The target is chorismate mutase from Mesoaciditogaceae: MKSLKAIRGAIFVDEDTPEEIKRRTLQLMEKIYTANSMGDEEVVAVVFSVTKGIRSFNPATAFRESGHDLPLMCLQEADFEGAPLMVVRVMILANSEKSVNVYENGALSLKNGGRK

The starting antibody Fv, numbered sequentially along each chain (H: heavy, L: light, target residues unprefixed), is: VH: QVQLTESGPGLVAPSQSLSITCTVSGFSLSEYEVHWVRQPPGKGLEWLVVIWEDGDTYYNSALKSRLSISKDNSKSQVFLKMNSLQTDDTAMYYCARGLDDYYWGQGTTLTVSS VL: DIELTQSPATLSVTPGDSVSLSCRASQSLYFFLHWYQQKSHESPRLLIKYKDFLESGIPSRFSGSGSGTDFTLSINSVETEDFGMYFCQQTLKFPFTFGGGTKLEIK

Folding the sequences together gives this model.
Amino acid sequence: MKSLKAIRGAIFVDEDTPEEIKRRTLQLMEKIYTANSMGDEEVVAVVFSVTKGIRSFNPATAFRESGHDLPLMCLQEADFEGAPLMVVRVMILANSEKSVNVYENGALSLKNGGRK
Amino acid sequence: QVQLTESGPGLVAPSQSLSITCTVSGFSLSEYEVHWVRQPPGKGLEWLVVIWEDGDTYYNSALKSRLSISKDNSKSQVFLKMNSLQTDDTAMYYCARGLDDYYWGQGTTLTVSS
Amino acid sequence: DIELTQSPATLSVTPGDSVSLSCRASQSLYFFLHWYQQKSHESPRLLIKYKDFLESGIPSRFSGSGSGTDFTLSINSVETEDFGMYFCQQTLKFPFTFGGGTKLEIK
Repeated sequence: MKSLKAIRGAIFVDEDTPEEIKRRTLQLMEKIYTANSMGDEEVVAVVFSVTKGIRSFNPATAFRESGHDLPLMCLQEADFEGAPLMVVRVMILANSEKSVNVYENGALSLKNGGRK
Repeated sequence: QVQLTESGPGLVAPSQSLSITCTVSGFSLSEYEVHWVRQPPGKGLEWLVVIWEDGDTYYNSALKSRLSISKDNSKSQVFLKMNSLQTDDTAMYYCARGLDDYYWGQGTTLTVSS
Repeated sequence: DIELTQSPATLSVTPGDSVSLSCRASQSLYFFLHWYQQKSHESPRLLIKYKDFLESGIPSRFSGSGSGTDFTLSINSVETEDFGMYFCQQTLKFPFTFGGGTKLEIK
């Protein structure tokens, strides 16, 4: 049975450029959707965040421009010592049977396991 | 560098079972999902199954009753089994790594013939 | 399952021609449509991801476009190495599915 879940994800971006940020955002969302067998109809809201190193493009805009008509927000992460600089994170509120969190392009290190 | 290599029996008789192994290097199966895809001779591609890093699976429903997938992370191997083989299961079988850089093996041919 | 219909099945051209290959989906795919090339006796090769993102090492004469259910792979000035099969693939929903392919051949 589907129930409301908070599904999390993160991806490192290699450069602060609009194309790289859009590509990595779509990569992250593709894996979240497939790993959780979901589509837009199950999604209640999507909240992105970016670390300080990301300034050239908004991940929420990248996702909206791909054709998704969902409640979206993008936040700036707090800037503290040792924080990574080039990370897009997402939290998705969705009605799902699963709650598989996704870590891409090095972001597995942010889940206490390391990238891979 | 990322590599995937398929190995299998080559030729099997109808009604028997297939077991194919995908051996991976350059990445850990505890961190990436692996897919299986097949291609009958001269035809298109058919996606079969995925096994996720945590061992969860999703099967193509058309073949689910005959397929099973498993893996051994310590051996860097993924195993595909298919029961009740028929001649139309003759195909090239590929394993491939997930979505961030889609890496394919070279494939292994299965022929199902009397 | 999401059905992908590719057209034409075969496209005969002369090197230097510009061509467009069509992929039509049975439902909206957003950006979750990808293009592969497959030459004789080879594994499929990813050309374009997410509708229009050209993969590293793929010549710029390849481009993707489209939206919703209609997608196009374009090759500007076909070269002899471009002849072969082209497949689209969707990754929106399981089971992942591929189109039937378009064969690009020399006229």

Every structure and effect on binding here is a computational prediction, not a measurement.

## Mutant 1

Q: L:F31 rests against K22, L26 and S66, and L:F94 against T34. Do F to L at position L:31 and F to Q at position L:94 tighten predicted binding?

A: No, predicted binding is far weaker. No reliable pose emerges. Lost aromatic packing may be responsible, at either position or both.

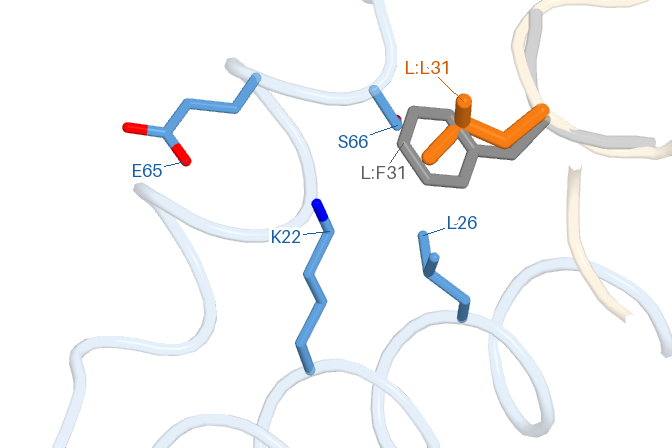
F to L at position L:31 near K22, L26, E65 and S66, with the old side chain gray, the new one orange and target residues blue. The close-ups each come from a single predicted structure, whose polar contacts are dashed; a bond that most other predictions lack is treated as absent in the text.

## Mutant 2

Q: L:Y30 hydrogen-bonds to D40 and lies against H68, while L:F94 meets T34. With Y to Q at position L:30 and F to Q at position L:94, would the modelled grip be firmer?

A: No, it is predicted to be much looser, and the binder's placement is uncertain. Both mutants so far carry L:Q94, making it a suspect, but neither isolates it.

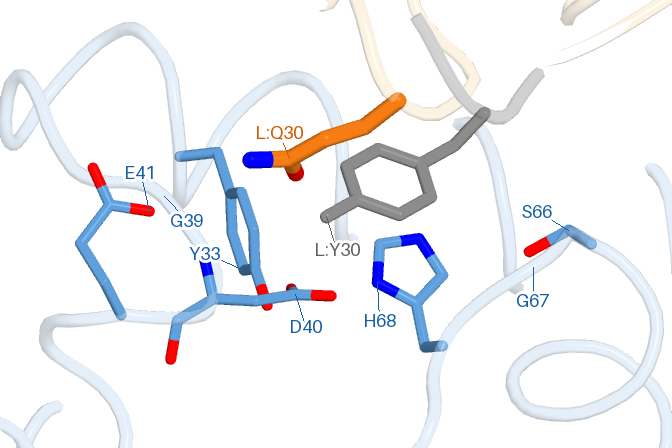
Y to Q at position L:30, near D40, S66, G67 and H68.

## Mutant 3

Q: L:Y50 contacts L26 and Q27 and hydrogen-bonds to E30; L:L92 grazes Y33, T34 and M38. Should I prioritize Y to M at position L:50 with L to F at position L:92?

A: No, predicted binding falls sharply, leaving no dependable pose. One plausible cause is that methionine cannot donate tyrosine's hydrogen bond.

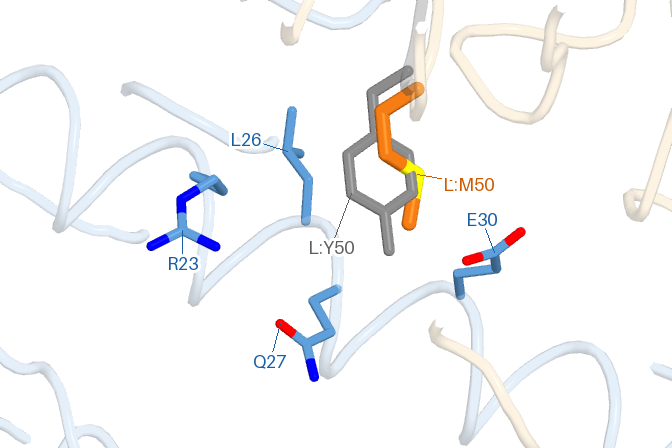
Y to M at position L:50, near R23, L26, Q27 and E30.

## Mutant 4

Q: L:Y30 meets D40 and H68, and L:F53 lies along helix residues E19, K22, R23 and L26. Do Y to G at position L:30 and F to D at position L:53 strengthen computed binding?

A: No, computed binding is much weaker, with no settled arrangement. Removing both rings probably sacrifices too much packing surface.

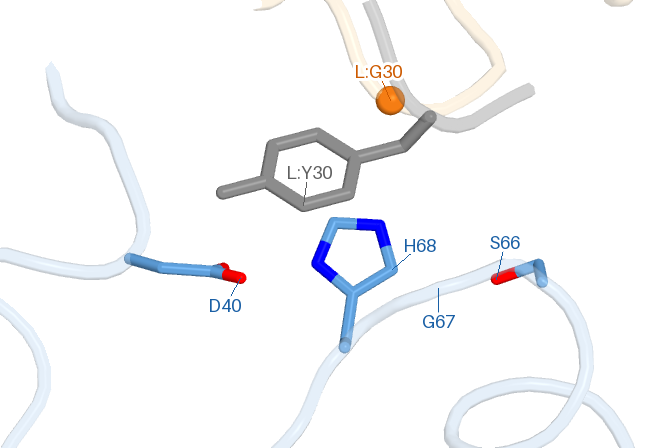
Y to G at position L:30, near D40, S66, G67 and H68.

## Mutant 5

Q: H:E53 has no steady partner, while H:D100 touches Q27 and sits near the similarly charged E104. Would E to P at position H:53 and D to P at position H:100 give a firmer predicted hold?

A: No, the predicted hold is far weaker. No trustworthy pose shows why, though prolines restrict the backbone and may distort these loops.

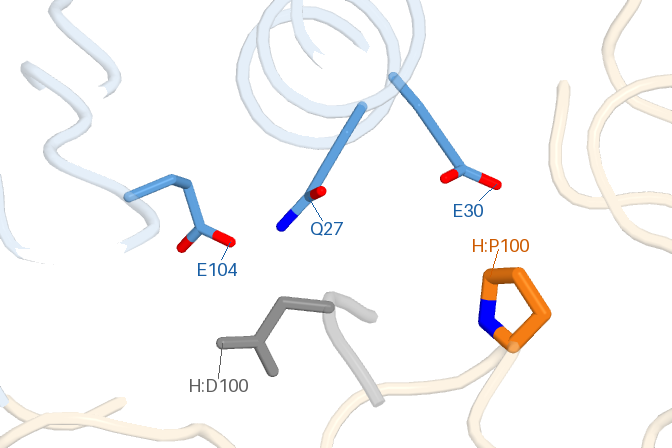
D to P at position H:100, laid onto the earlier design's pose near Q27, E30 and E104.

## Mutant 6

Q: Should I prioritize D to S at position H:100 alone, replacing that same aspartate beside Q27 and E104?

A: Yes, predicted binding rises, and the substitution is carried forward. H:S100 only brushes Q27, so the benefit may come from relieving repulsion with E104. Elsewhere, L:Y30 reaches S66 and H:E53 gains a salt bridge to K31, although it now approaches E104 itself.

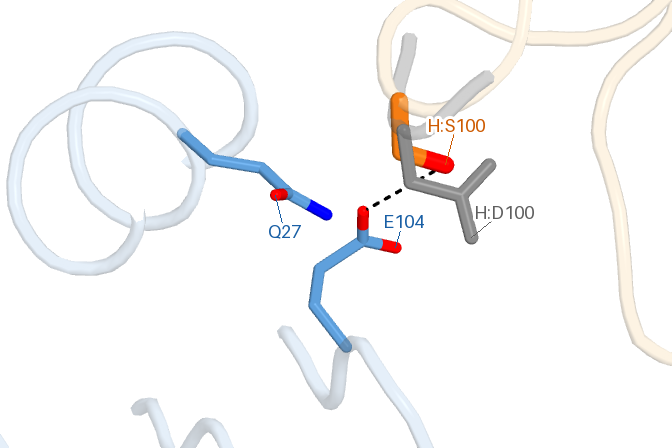
D to S at position H:100, near Q27 and E104.

## Mutant 7

Q: L:Y30 hydrogen-bonds to D40 and contacts S66, G67 and H68; L:Y50 covers L26 and Q27 and hydrogen-bonds to E30. Do Y to W at position L:30 and Y to M at position L:50 tighten predicted binding over the best design so far?

A: No, predicted binding is far weaker. L:W30 meets F63, S66 and H68, and L:M50 touches L26 and E30. Both hydrogen bonds vanish, and the packing apparently cannot compensate.

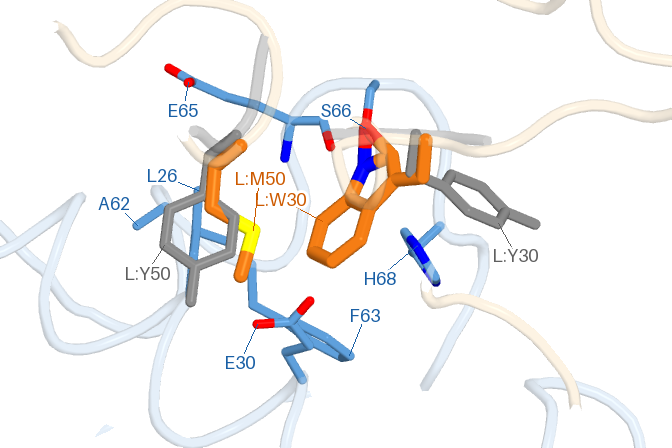
Y to W at position L:30 and Y to M at position L:50, near L26, E30, F63, S66 and H68.

## Mutant 8

Q: Would Y to N at position L:50 alone, replacing the tyrosine against L26, Q27 and E30, make the modelled grip firmer?

A: No, the modelled grip is much weaker, and the pose is unresolved. Asparagine can donate hydrogen bonds, but is probably too short to reach E30 while covering the helix.

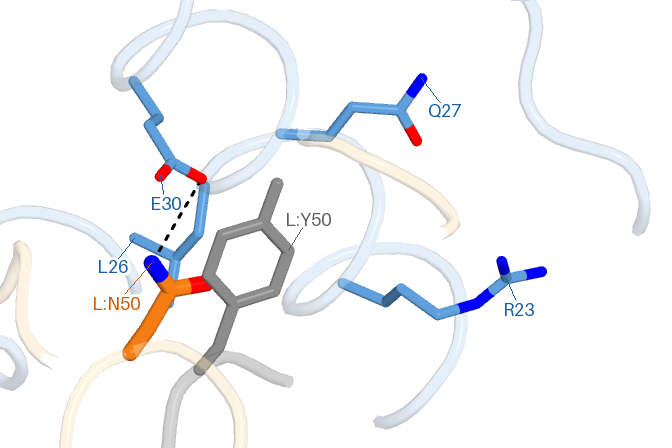
Y to N at position L:50, near R23, L26, Q27 and E30.

## Mutant 9

Q: Neither H:D54 nor L:L92 steadily contacts the target in the best design so far. Should I prioritize D to E at position H:54 with L to Y at position L:92?

A: Yes, expected binding rises, and both substitutions stay. L:Y92 settles against Y33 and G39 and hydrogen-bonds to the backbone of D40, while H:E54 finds no lasting partner. Tyrosine's ring and polar tip seem to suit this site, though its contribution is not isolated here.

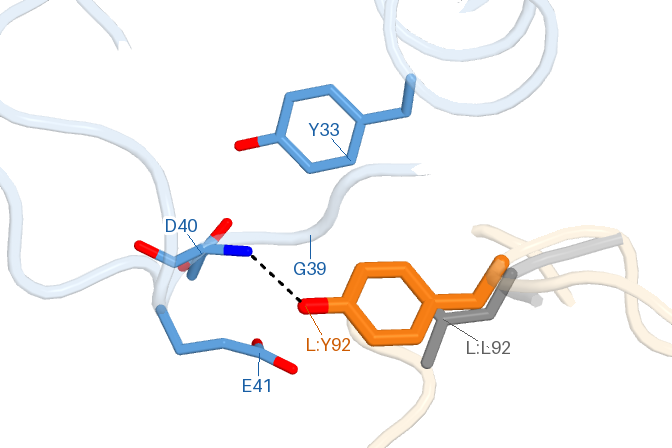
L to Y at position L:92, near Y33, G39, D40 and E41.

## Mutant 10

Q: L:Y30 contacts D40, S66, G67 and H68, and L:Y92 contacts Y33, G39 and D40. Do Y to P at position L:30 and Y to L at position L:92 tighten computed binding?

A: No, computed binding is weaker. L:P30 keeps only G67 and H68, L:L92 skims T34, and H:W52 loses its packing against T34. Giving up both rings and their hydrogen bonds to D40 is the likely cost.

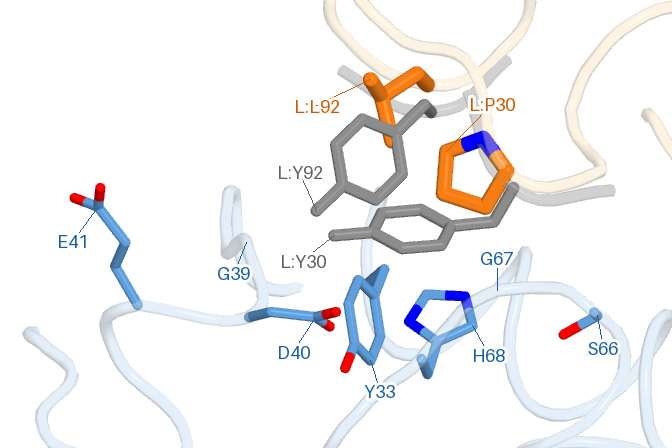
Y to P at position L:30 and Y to L at position L:92, near Y33, G39, D40, G67 and H68.

## Mutant 11

Q: With only Y to Q at position L:92, replacing the ring beside Y33, G39 and D40, would the predicted hold be firmer?

A: No, it is predicted to be less firm. L:Q92 merely grazes M38, although H:E54 gains a salt bridge to K111. This isolates the value of L:Y92 and suggests that a flexible polar side chain cannot replace its ring and backbone hydrogen bond.

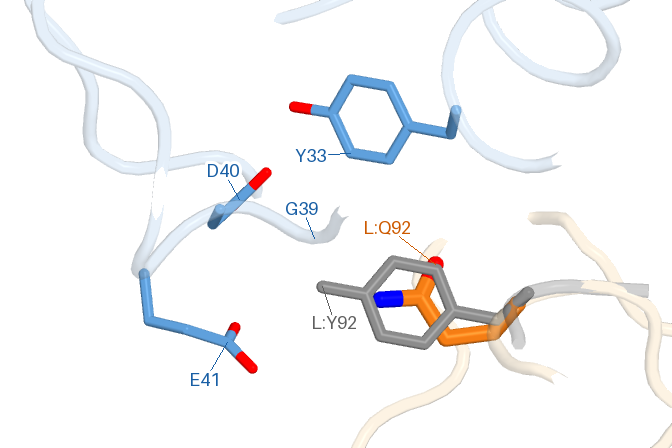
Y to Q at position L:92, near Y33, G39, D40 and E41.

## Mutant 12

Q: L:Y50 spans R23, L26, Q27 and E30, and L:F53 covers E19, K22 and R23. Should I prioritize Y to V at position L:50 with F to M at position L:53?

A: No, predicted binding drops steeply. L:V50 retains only L26 and L:M53 only R23, while L:Y30 loses its hydrogen bond to D40 and its contacts with S66 and G67. The helix seems to favor broad rings, which may also steady the neighboring binder loop.

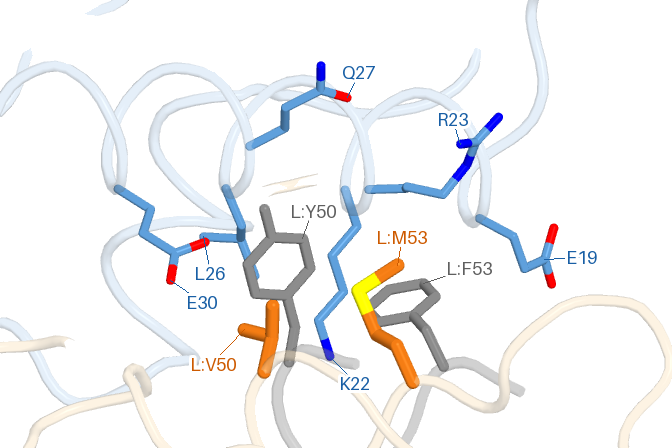
F to M at position L:53 and Y to V at position L:50, near E19, K22, R23, L26, Q27 and E30.

## Mutant 13

Q: H:Y32 now has no steady contact; L:Y50 lies over R23, L26 and Q27 and hydrogen-bonds to E30. Do Y to F at position H:32 and Y to W at position L:50 strengthen modelled binding?

A: Yes, modelled binding is tighter, and both are carried forward. L:W50 keeps those contacts, presumably donating the hydrogen bond through its ring NH. L:F31 trades K22 for M29, E30 and F63, while L:Y30 loses S66 and its hydrogen bond to D40. The added hydrophobic packing may explain the gain, but neither substitution can be credited alone.

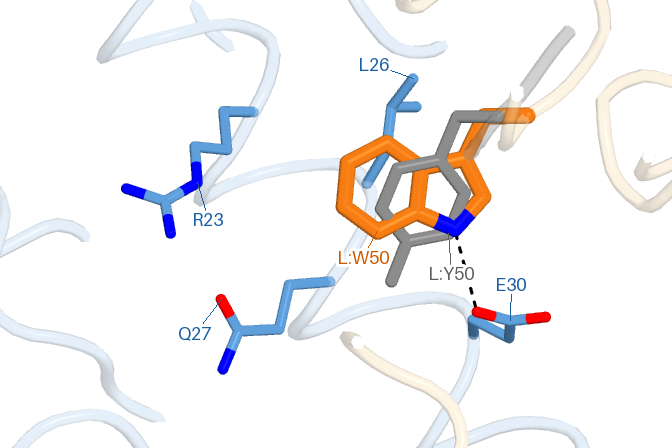
Y to W at position L:50, near R23, L26, Q27 and E30.

## Mutant 14

Q: H:S100 brushes Q27, and L:Y92 engages Y33, G39 and D40. Would S to G at position H:100 and Y to N at position L:92 firm up the expected grip?

A: No, the expected grip is far weaker. H:G100 lightly touches Q27 and E30, and L:N92 scarcely reaches M38, although L:F31 gains a backbone hydrogen bond with S66. Losing the tyrosine probably hurts again, and glycine may also loosen its loop.

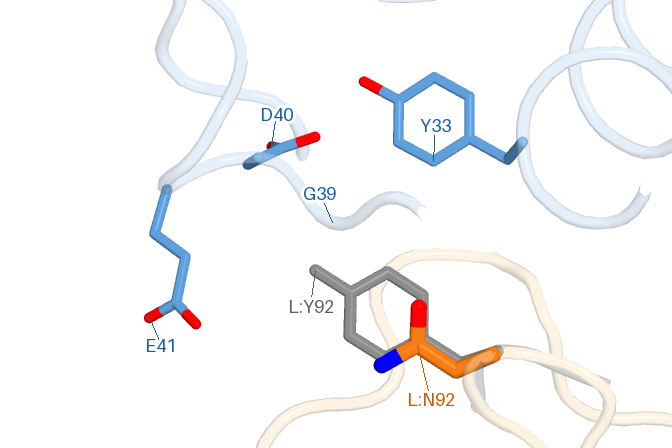
Y to N at position L:92, near Y33, G39, D40 and E41.

## Mutant 15

Q: L:W50 covers R23, L26 and Q27 and hydrogen-bonds to E30. Should I prioritize W to E at position L:50?

A: No, predicted binding falls greatly. L:E50 packs only against L26, which L:F53 now also touches. Its negative charge sits near E30, so repulsion likely replaces the hydrogen bond.

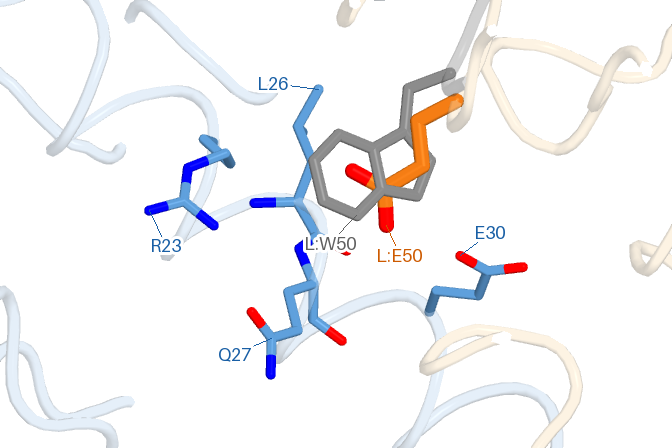
W to E at position L:50, near R23, L26, Q27 and E30.

## Mutant 16

Q: H:Y58 skims S37, and L:W50 meets R23, L26, Q27 and E30. Do Y to N at position H:58 and W to Y at position L:50 tighten predicted binding?

A: Yes, predicted binding is tighter, and both are kept. H:N58 hydrogen-bonds to S37, while L:Y50 contacts L26 and Q27 and preserves the hydrogen bond to E30. H:D56 gains a salt bridge to K98, and H:E33 packs against K31. The smaller asparagine may let its loop approach more closely; the pairing leaves open whether tyrosine beats tryptophan.

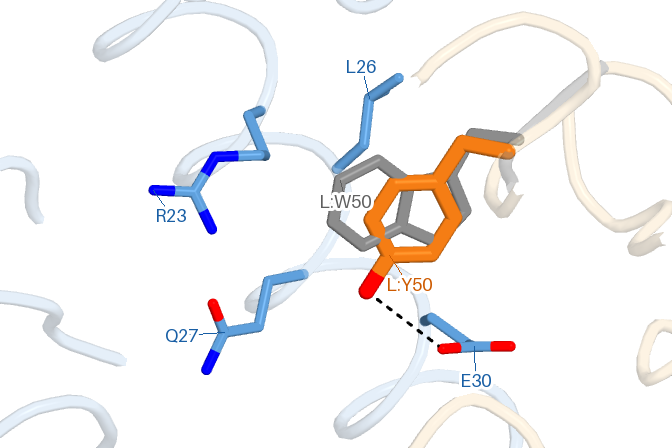
W to Y at position L:50, near R23, L26, Q27 and E30.

## What the predictions favor

Mutant 16 is the best overall, with far better predicted binding than the start. It carries H:F32, H:E54, H:N58, H:S100 and L:Y92: VH: QVQLTESGPGLVAPSQSLSITCTVSGFSLSEFEVHWVRQPPGKGLEWLVVIWEEGDTNYNSALKSRLSISKDNSKSQVFLKMNSLQTDDTAMYYCARGLSDYYWGQGTTLTVSS VL: DIELTQSPATLSVTPGDSVSLSCRASQSLYFFLHWYQQKSHESPRLLIKYKDFLESGIPSRFSGSGSGTDFTLSINSVETEDFGMYFCQQTYKFPFTFGGGTKLEIK

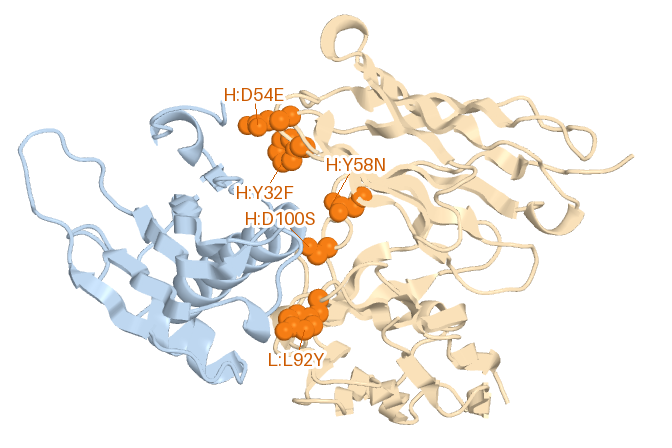
The final complex, with the target pale blue, the binder pale orange and side chains that differ from the start as orange spheres.

The predictions favor aromatic light-chain residues along the target helix from E19 to T34. Position L:50 needs a ring that can donate a hydrogen bond to E30, either tyrosine or tryptophan; L:H34 and L:T91 also bond to that glutamate. Position L:92 favors tyrosine, reaching Y33, G39 and the backbone of D40. The rings at L:30, L:31, L:53 and L:94 look worth keeping, though they are changed only in paired substitutions.

On the heavy chain, the predictions favor small, neutral serine over aspartate at H:100. The best model also places asparagine at H:58 beside S37, and acidic residues opposite K31 and K98.

They argue against negative charge at L:50 or H:100, against non-aromatic replacements at L:50 or L:92 and, less certainly, against proline in the heavy-chain loops.